# A nanobody against an alphaproteobacterial MIP18 family-like protein

The target is a MIP18 family-like domain-containing protein from Alphaproteobacteria, and the starting design is a nanobody that lays its CDR3 loop along one of the target's strands. Every structure and binding effect described here is computed, not measured.

Target sequence: MKPQILAALATVDDPELGIDIVALGLVRRLDIGDGTVHVELMMTTPTCPLGSLIGENARAAVEKALGAGWTVTVAIDKAAVWSPELADPAVRSRFERQPSRFEAAVSKLAAGLFGR

Starting nanobody: EVQLVESGGGLVQPGGSLRLSCAASGFTFRLALMSWVRQAPGKGLEWVATIDSIGGDTYYVDSVKGRFTISRDNAKKSLYLQMNSLRAEDTAVYYCARTIYRYEYGEWRPIIVHRGQGTLVTVSS

Modelled complex:
Amino acid sequence: MKPQILAALATVDDPELGIDIVALGLVRRLDIGDGTVHVELMMTTPTCPLGSLIGENARAAVEKALGAGWTVTVAIDKAAVWSPELADPAVRSRFERQPSRFEAAVSKLAAGLFGR
Amino acid sequence: EVQLVESGGGLVQPGGSLRLSCAASGFTFRLALMSWVRQAPGKGLEWVATIDSIGGDTYYVDSVKGRFTISRDNAKKSLYLQMNSLRAEDTAVYYCARTIYRYEYGEWRPIIVHRGQGTLVTVSS
């Protein structure tokens, strides 16, 4: 049951990024008990306009995987702050920022000092 | 409003057996994950066994596997723990607990939602 729920959630993509919500680290909490699965999600941005769609897709995916007799609820934790460190290491490279020209200059100077 | 009432504890010699019972009320018992947890003198809580809502899946701490059996009767709203081959280290207060599983920070763990007042089991010569 526990692996089935995570596998179902892994079929749900963030449609802007094309990366699943499990790999992005958006599944903040799951509670299983009393015939219920409660899913608490966060979004990569606090004002994500697709939050309701992603939430409904998550609910439907888990419901489909578990079948009849289970109540599935989803909530979005808008107070939670996402960062790339929460994502699976395999996808984190999508979020590496290019350094500014100032930062690049500083990094180049530091690299020279380390020389190896 | 939620009540969990344990019974069946007592004094028993090593190698003996006891059967604990728990009467539940105030919630939909047949939907609940149920556990036995214990607290030995001067120690923290230890999860002993968990049973799913339909009785199909069970989990036991390694120290009791093969000796303890958790069961439930949903019609009677009752939870049971059959304890065989008791040892001195099984001495504890045993609690009936309504539980959930929580996934957080990449980990699954059990959470006690409600528990009873406990029943004392003493295993001594």
């Amino acid at each position: 049951m526990k692996p089935q729920i995570l596998a179902a959630l892994a079929t749900v993509d963030d449609p802007e990024l094309g990366i699943d919500i499990v790999a992005l680290g958006l599944v903040r909490r799951l509670d299983i008990g009393d015939g219920t699965v409660h899913v608490e999600l966060m979004m990569t941005t606090p004002t994500c306009p697709l939050g309701s769609l992603i939430g409904e897709n998550a609910r439907a995916a888990v419901e489909k995987a578990l079948g009849a007799g289970w109540t599935v609820t989803v909530a979005i934790d808008k107070a939670a702050v996402w960062s790339p460190e929460l994502a699976d290491p395999a996808v984190r490279s999508r979020f590496e920022r290019q350094p500014s020209r100032f930062e690049a200059a500083v990094s180049k100077l530091a690299a020279g000092l380390f020389g190896r | 409003e939620v009540q969990l009432v344990e019974s069946g504890g007592g004094l028993v010699q090593p190698g003996g057996s006891l059967r604990l019972s728990c009467a539940a009320s105030g919630f939909t018992f047949r939907l609940a994950l149920m556990s036995w947890v214990r607290q030995a003198p001067g120690k923290g809580l230890e999860w002993v066994a968990t049973i799913d809502s339909i009785g199909g899946d069970t989990y036991y701490v390694d120290s009791v596997k093969g000796r303890f059996t958790i069961s439930r009767d949903n019609a009677k709203k009752s939870l049971y723990l059959q304890m065989n081959s008791l040892r001195a280290e099984d001495t504890a207060v045993y609690y009936c607990a309504r539980t959930i599983y929580r996934y957080e920070y990449g980990e699954w763990r059990p959470i006690i939602v409600h528990r009873g007042q406990g029943t004392l089991v003493t295993v001594s010569s």

Residues are numbered sequentially along each chain, not by an antibody scheme. In CDR3, Tyr101 and Tyr103 form backbone hydrogen bonds with target Ile32 and Leu30, respectively. Tyr103 and Trp108 cover a largely hydrophobic patch around target Leu6 and Leu30, while Ile100 lies along the strand. Arg98 and Arg102 form salt bridges with target Asp34 and Asp31. From CDR1, Leu31 pairs with the backbone of target Asp34 and Gly35.

Each trial mutates the running best, and its mutations are carried forward only if the prediction improves.

## Trial 1: Tyr101Phe/Tyr103Phe

The Tyr101Phe/Tyr103Phe variant is predicted to bind much more weakly than the starting design. Both residues keep their backbone hydrogen bonds, but position 103 loses contact with target Val27 and the nanobody shifts. The Tyr103 hydroxyl may help seat its ring, although either mutation could be responsible.

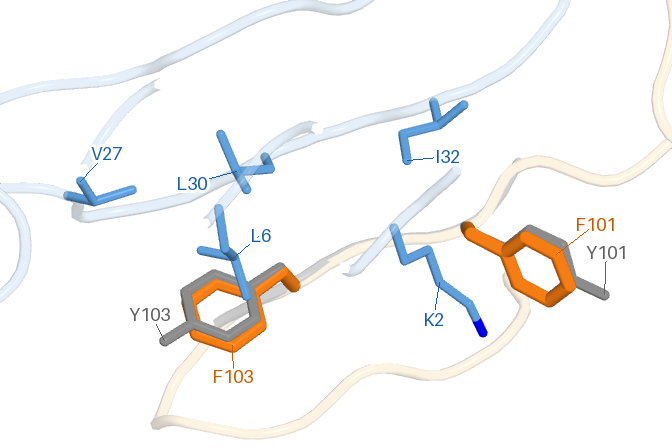
Tyr101Phe/Tyr103Phe, with old side chains in gray, new ones in orange, and target Lys2, Leu6, Val27, Leu30 and Ile32 in blue. These views use one predicted model apiece and draw its polar contacts as dashes; the text goes by what most predictions agree on, which may be fewer bonds.

## Trial 2: Asp52Glu/Gly106Arg

With Asp52Glu/Gly106Arg, the nanobody is predicted to bind more tightly and becomes the running best. Neither original residue has a stable contact. Arg106 now forms a salt bridge with target Asp88 and hydrogen bonds to the backbone of Val22 and Leu86, while Glu52 in CDR2 just brushes target Met1. The arginine's reach and charge are the likelier source of the gain, but its effect is not isolated.

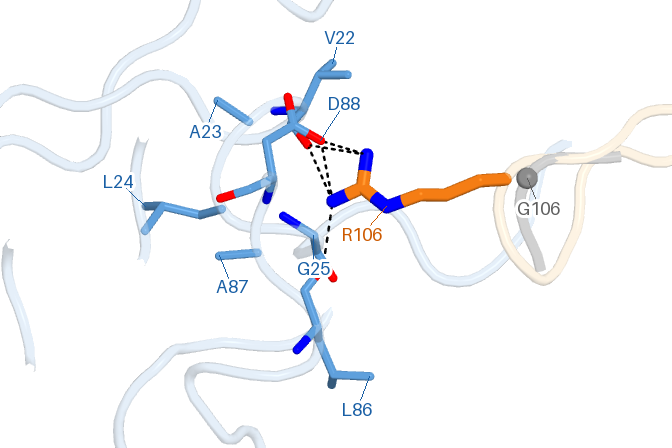
Gly106Arg beside target Val22, Ala23, Leu86 and Asp88.

## Trial 3: Tyr103Lys

Tyr103Lys is predicted to bind far more weakly. Lysine retains the backbone bond to target Leu30 and touches Leu6, but no longer rests against Val27 or Leu30. Elsewhere, some packing appears, while binder Leu31 and Arg106 lose hydrogen bonds to target Asp34 and Val22. A flexible, charged chain seems a poor substitute for a ring on this nonpolar surface.

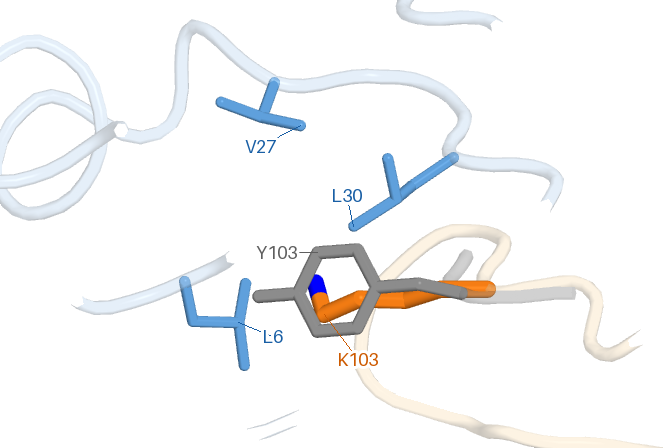
Tyr103Lys with target Leu6, Val27 and Leu30.

## Trial 4: Leu31Val/Ile54Asp

The prediction for Leu31Val/Ile54Asp is weaker binding. Val31 still holds target Asp34 but gives up its backbone bond and packing with Gly35. In CDR2, Asp54 loses the contact that isoleucine makes with target Trp70. Reduced nonpolar contact with either target loop could explain the decline.

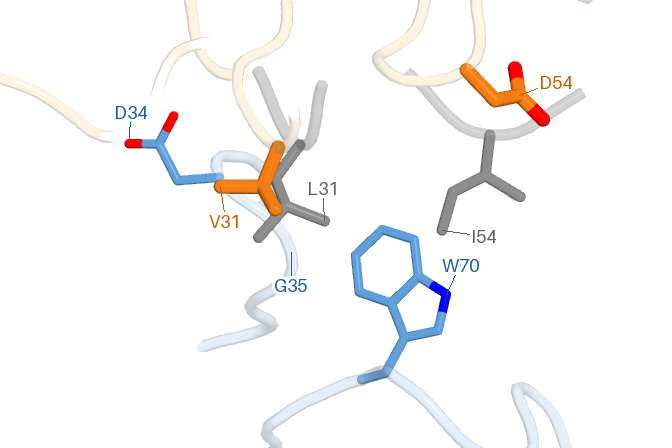
Leu31Val/Ile54Asp near target Asp34, Gly35 and Trp70.

## Trial 5: Ile100Trp

Ile100Trp is predicted to bind more tightly and joins the running best. Where isoleucine touches target Asp31 and Ile32, tryptophan lies over Ile32 and Gly33 and hydrogen-bonds to Asp34. Binder Glu52 also settles against target Met1. The indole probably suits this spot because glycine leaves room for a flat ring, with a hydrogen-bond acceptor next door.

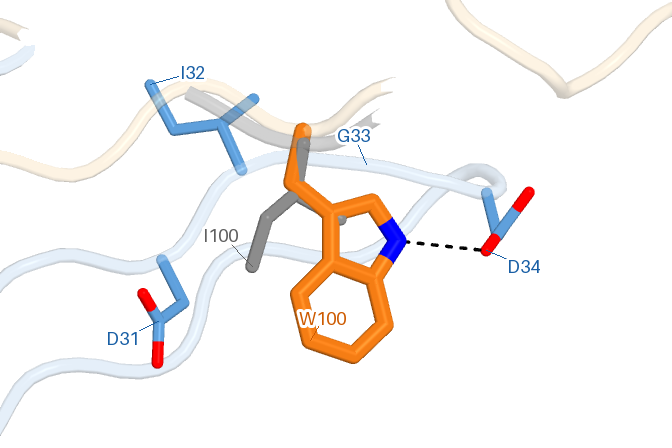
Ile100Trp alongside target Asp31, Ile32, Gly33 and Asp34.

## Trial 6: Tyr101Val/Arg102Asp

Much weaker binding is predicted for Tyr101Val/Arg102Asp, and the variant cannot be placed reliably on the target. In the running best, Tyr101 lies against target Lys2 and Ile32, and Arg102 pairs with target Asp31 despite the nearby positive charge of Arg29. Aspartate might suit Arg29 but would likely repel Asp31, and valine offers less surface than tyrosine.

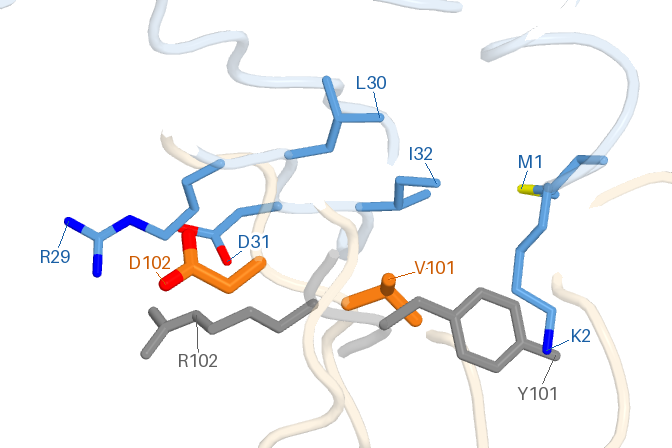
Tyr101Val/Arg102Asp laid onto the earlier design's pose, with target Lys2, Arg29, Asp31 and Ile32.

## Trial 7: Trp100Asn/Tyr103Glu

The Trp100Asn/Tyr103Glu variant is predicted to bind far more weakly, and no dependable complex emerges. It removes the ring covering target Ile32 and Gly33 together with the one covering Leu6, Val27 and Leu30. Burying glutamate among those hydrophobic residues would plausibly be costly, as lysine appears to be.

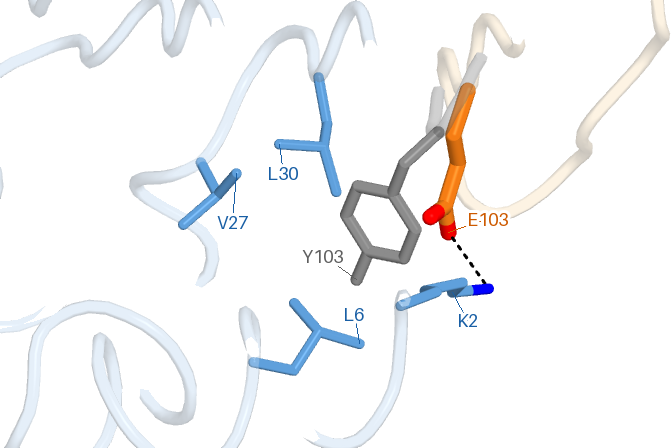
Tyr103Glu with target Lys2, Leu6, Val27 and Leu30.

## Trial 8: Ala32Arg/Arg106Val

Ala32Arg/Arg106Val greatly weakens predicted binding and leaves the nanobody's position uncertain. Valine cannot reproduce the bonds from Arg106 to target Asp88 and the backbone of Val22 and Leu86. Ala32 only grazes target Asp34, and a bulky arginine there may add crowding despite its complementary charge.

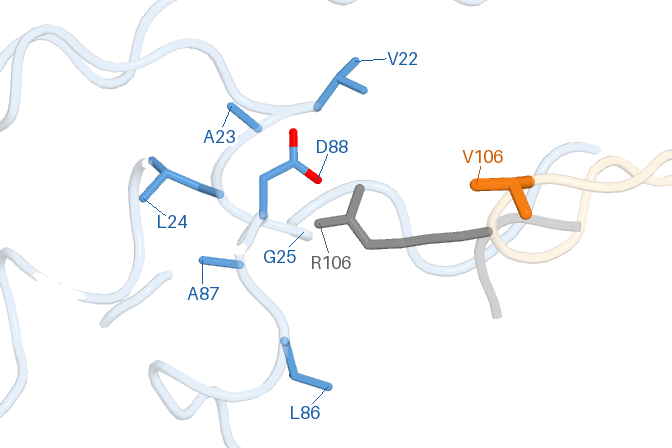
Arg106Val laid onto the earlier design's pose, near target Val22, Leu86 and Asp88.

## Trial 9: Trp108Phe

Trp108Phe leaves predicted binding about the same, so tryptophan stays. Phenylalanine reaches the same target residues: Lys2, Leu6, Leu30 and Ile32. Elsewhere, binder Glu52 gains a hydrogen bond to target Met1, and Arg102 loses its packing with target Arg29. A smaller aromatic ring appears sufficient for this patch.

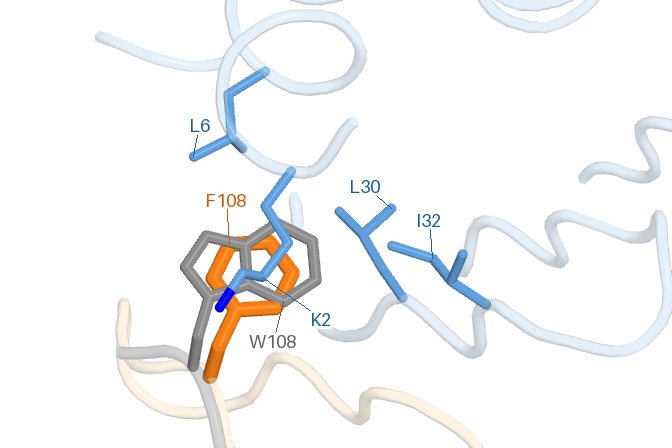
Trp108Phe among target Lys2, Leu6, Leu30 and Ile32.

## Trial 10: Tyr59Met/Trp108Glu

With Tyr59Met/Trp108Glu, the nanobody is predicted to bind much more weakly, and its placement is unreliable. Tyr59 has only a glancing contact with target Met1, whereas Trp108 covers target Leu6, Leu30 and Ile32. Exchanging that ring for a carboxylate is the more probable cause, though the methionine may contribute.

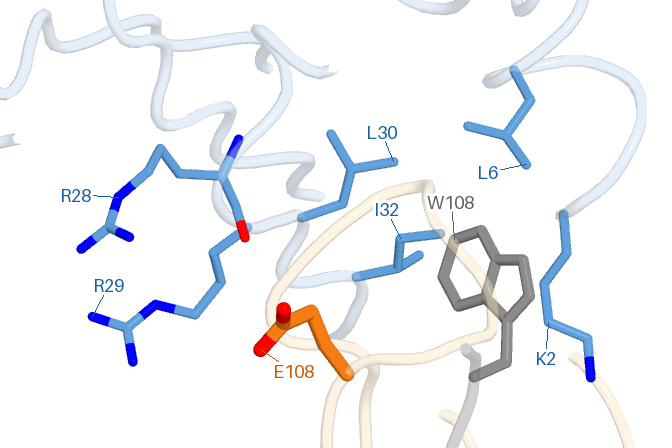
Trp108Glu laid onto the earlier design's pose, with target Lys2, Leu6, Leu30 and Ile32.

## Trial 11: Tyr103Ile/Tyr105Gln

Tyr103Ile/Tyr105Gln is predicted to bind far more weakly. Ile103 keeps target Leu30 but trades Leu6 and Val27 for Lys2, while position 105 swaps a faint contact with target Arg28 for one with Lys108. The nanobody shifts, Arg106 loses its bonds to the target backbone, and Trp108 leaves target Leu6. This suggests that hydrophobicity alone is not enough at 103, although Gln105 may share the responsibility.

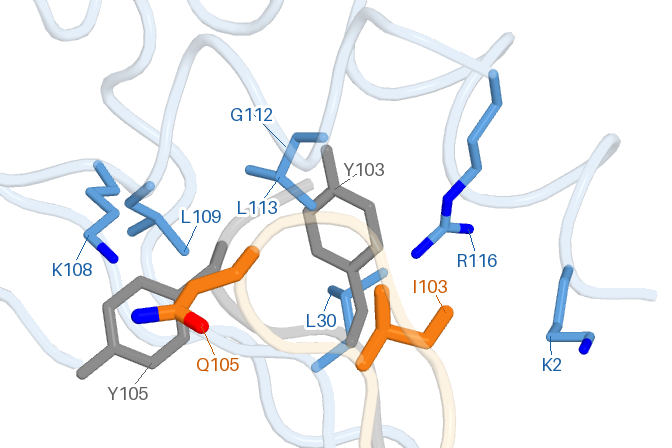
Tyr103Ile/Tyr105Gln with target residues including Lys2, Leu30 and Lys108.

## Trial 12: Ala32Asp/Trp108Arg

Predicted binding falls sharply with Ala32Asp/Trp108Arg, and there is no trustworthy model of the complex. Judging from the running best, Asp32 would approach the like-charged target Asp34, and Arg108 would bring a positive charge onto the hydrophobic patch beside target Lys2. Either could disrupt the interface.

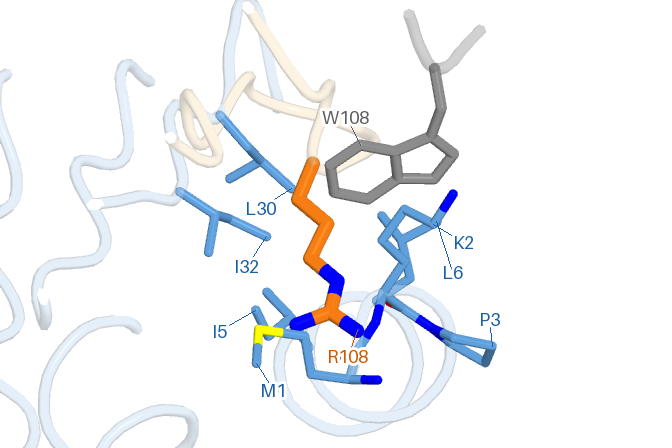
Trp108Arg laid onto the earlier design's pose, near target Lys2, Leu6, Leu30 and Ile32.

## Trial 13: Glu107Gln

Glu107Gln is predicted to bind about as tightly as the running best and is not retained. Neither side chain makes a lasting contact with the target, which probably explains why removing the charge matters little.

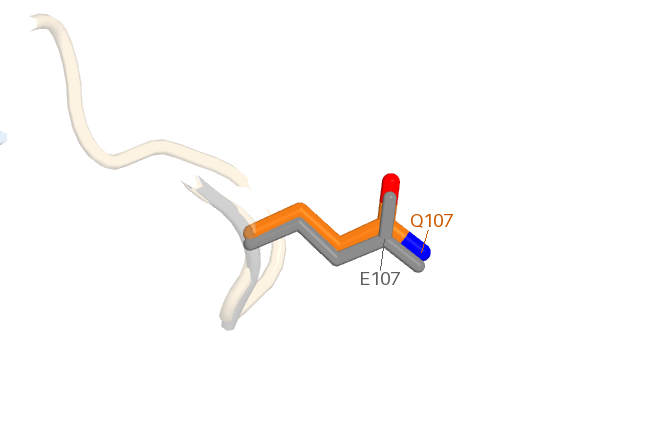
Glu107Gln, with no target residue close enough to draw.

## Trial 14: Arg30Asn/Pro110Thr

The Arg30Asn/Pro110Thr variant is predicted to bind more tightly and becomes the running best. Neither position holds the target before or after, so their contacts do not explain the gain. An indirect effect on the shape of CDR1 or CDR3 is possible.

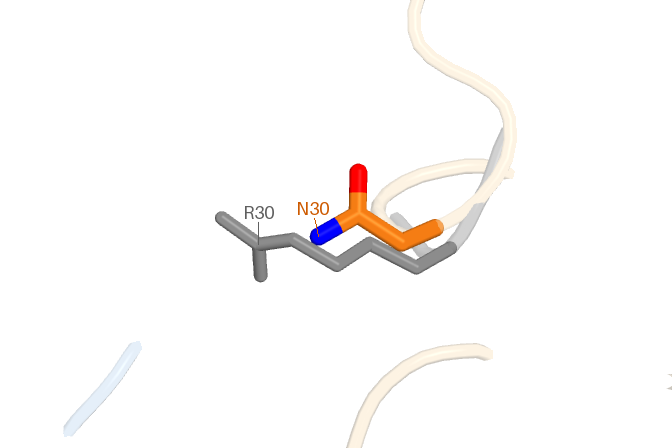
Arg30Asn, with no target residue near enough to show.

## Trial 15: Ile54Asn/Trp108Glu

Ile54Asn/Trp108Glu is predicted to bind much more weakly. Glu108 forms a salt bridge with target Lys2 but abandons Leu6, Leu30 and Ile32, and Asn54 loses isoleucine's contacts with target Gly69 and Trp70. Binder Leu33 and Tyr101 also lose packing. The new ion pair apparently cannot repay the loss of so much nonpolar contact.

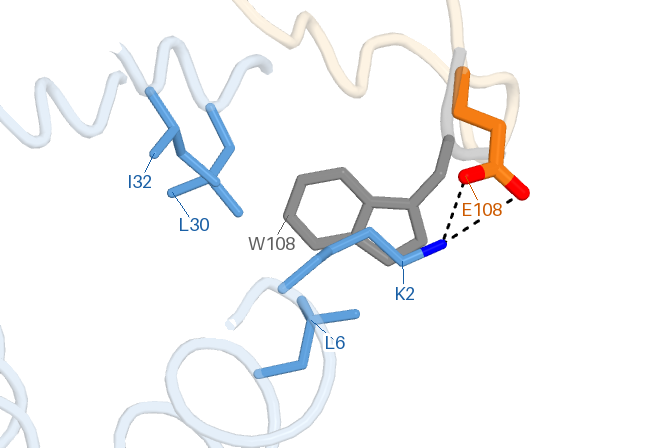
Trp108Glu beside target Lys2, Leu6, Leu30 and Ile32.

## Trial 16: Glu52Gln

With Glu52Gln, the nanobody is predicted to bind more weakly. Glutamine still touches target Met1 but loses the hydrogen bond to its backbone. Binder Tyr101 also leaves Met1, and Leu33 parts from target Ile32 and Gly33. Because the two side chains are similar in size, the carboxylate seems to matter, perhaps as a partner for the target's amino terminus.

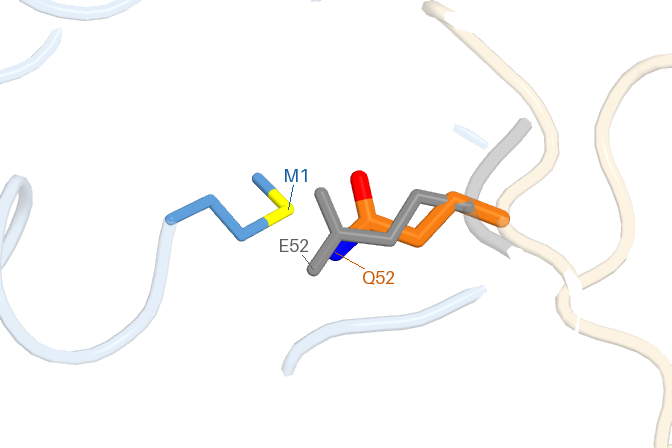
Glu52Gln next to target Met1.

## The final design and what the target favors

The overall best is the design from trial 14, carrying Arg30Asn/Asp52Glu/Ile100Trp/Gly106Arg/Pro110Thr. It is predicted to bind much more tightly than the starting nanobody, with a confidently modelled interface.

Final nanobody: EVQLVESGGGLVQPGGSLRLSCAASGFTFNLALMSWVRQAPGKGLEWVATIESIGGDTYYVDSVKGRFTISRDNAKKSLYLQMNSLRAEDTAVYYCARTWYRYEYREWRTIIVHRGQGTLVTVSS

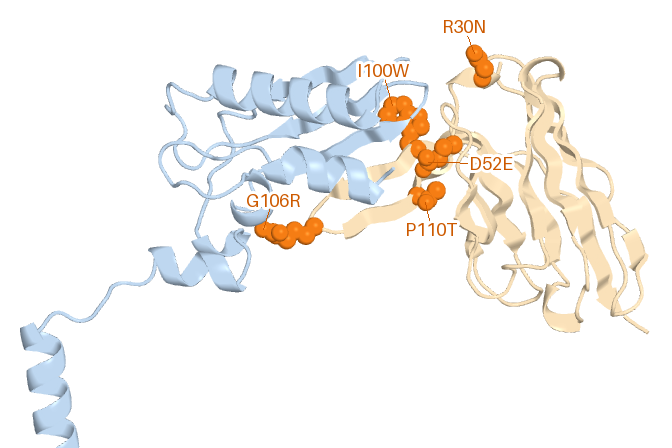
The final complex, with the target in pale blue, the binder in pale orange and side chains that differ from the start as orange spheres.

The predictions favor a CDR3 that pairs its backbone with target Leu30 and Ile32 and covers the adjoining hydrophobic patch with aromatic rings. Tyrosine is the best residue tried at binder position 103, while 108 accepts tryptophan or phenylalanine. At 100, tryptophan combines strand packing with a hydrogen bond to target Asp34.

Around this core, the favored design sets Arg98, Arg102 and Arg106 against target Asp34, Asp31 and Asp88, respectively, and Glu52 against the backbone of target Met1. It also keeps the packing of Leu31, Ile54 and Tyr101, although these are tested only in paired mutations. The predictions argue against charges at 103 or 108, even with a salt-bridge partner nearby, and against combinations that remove Arg102 or Arg106 or put a small polar residue at 54.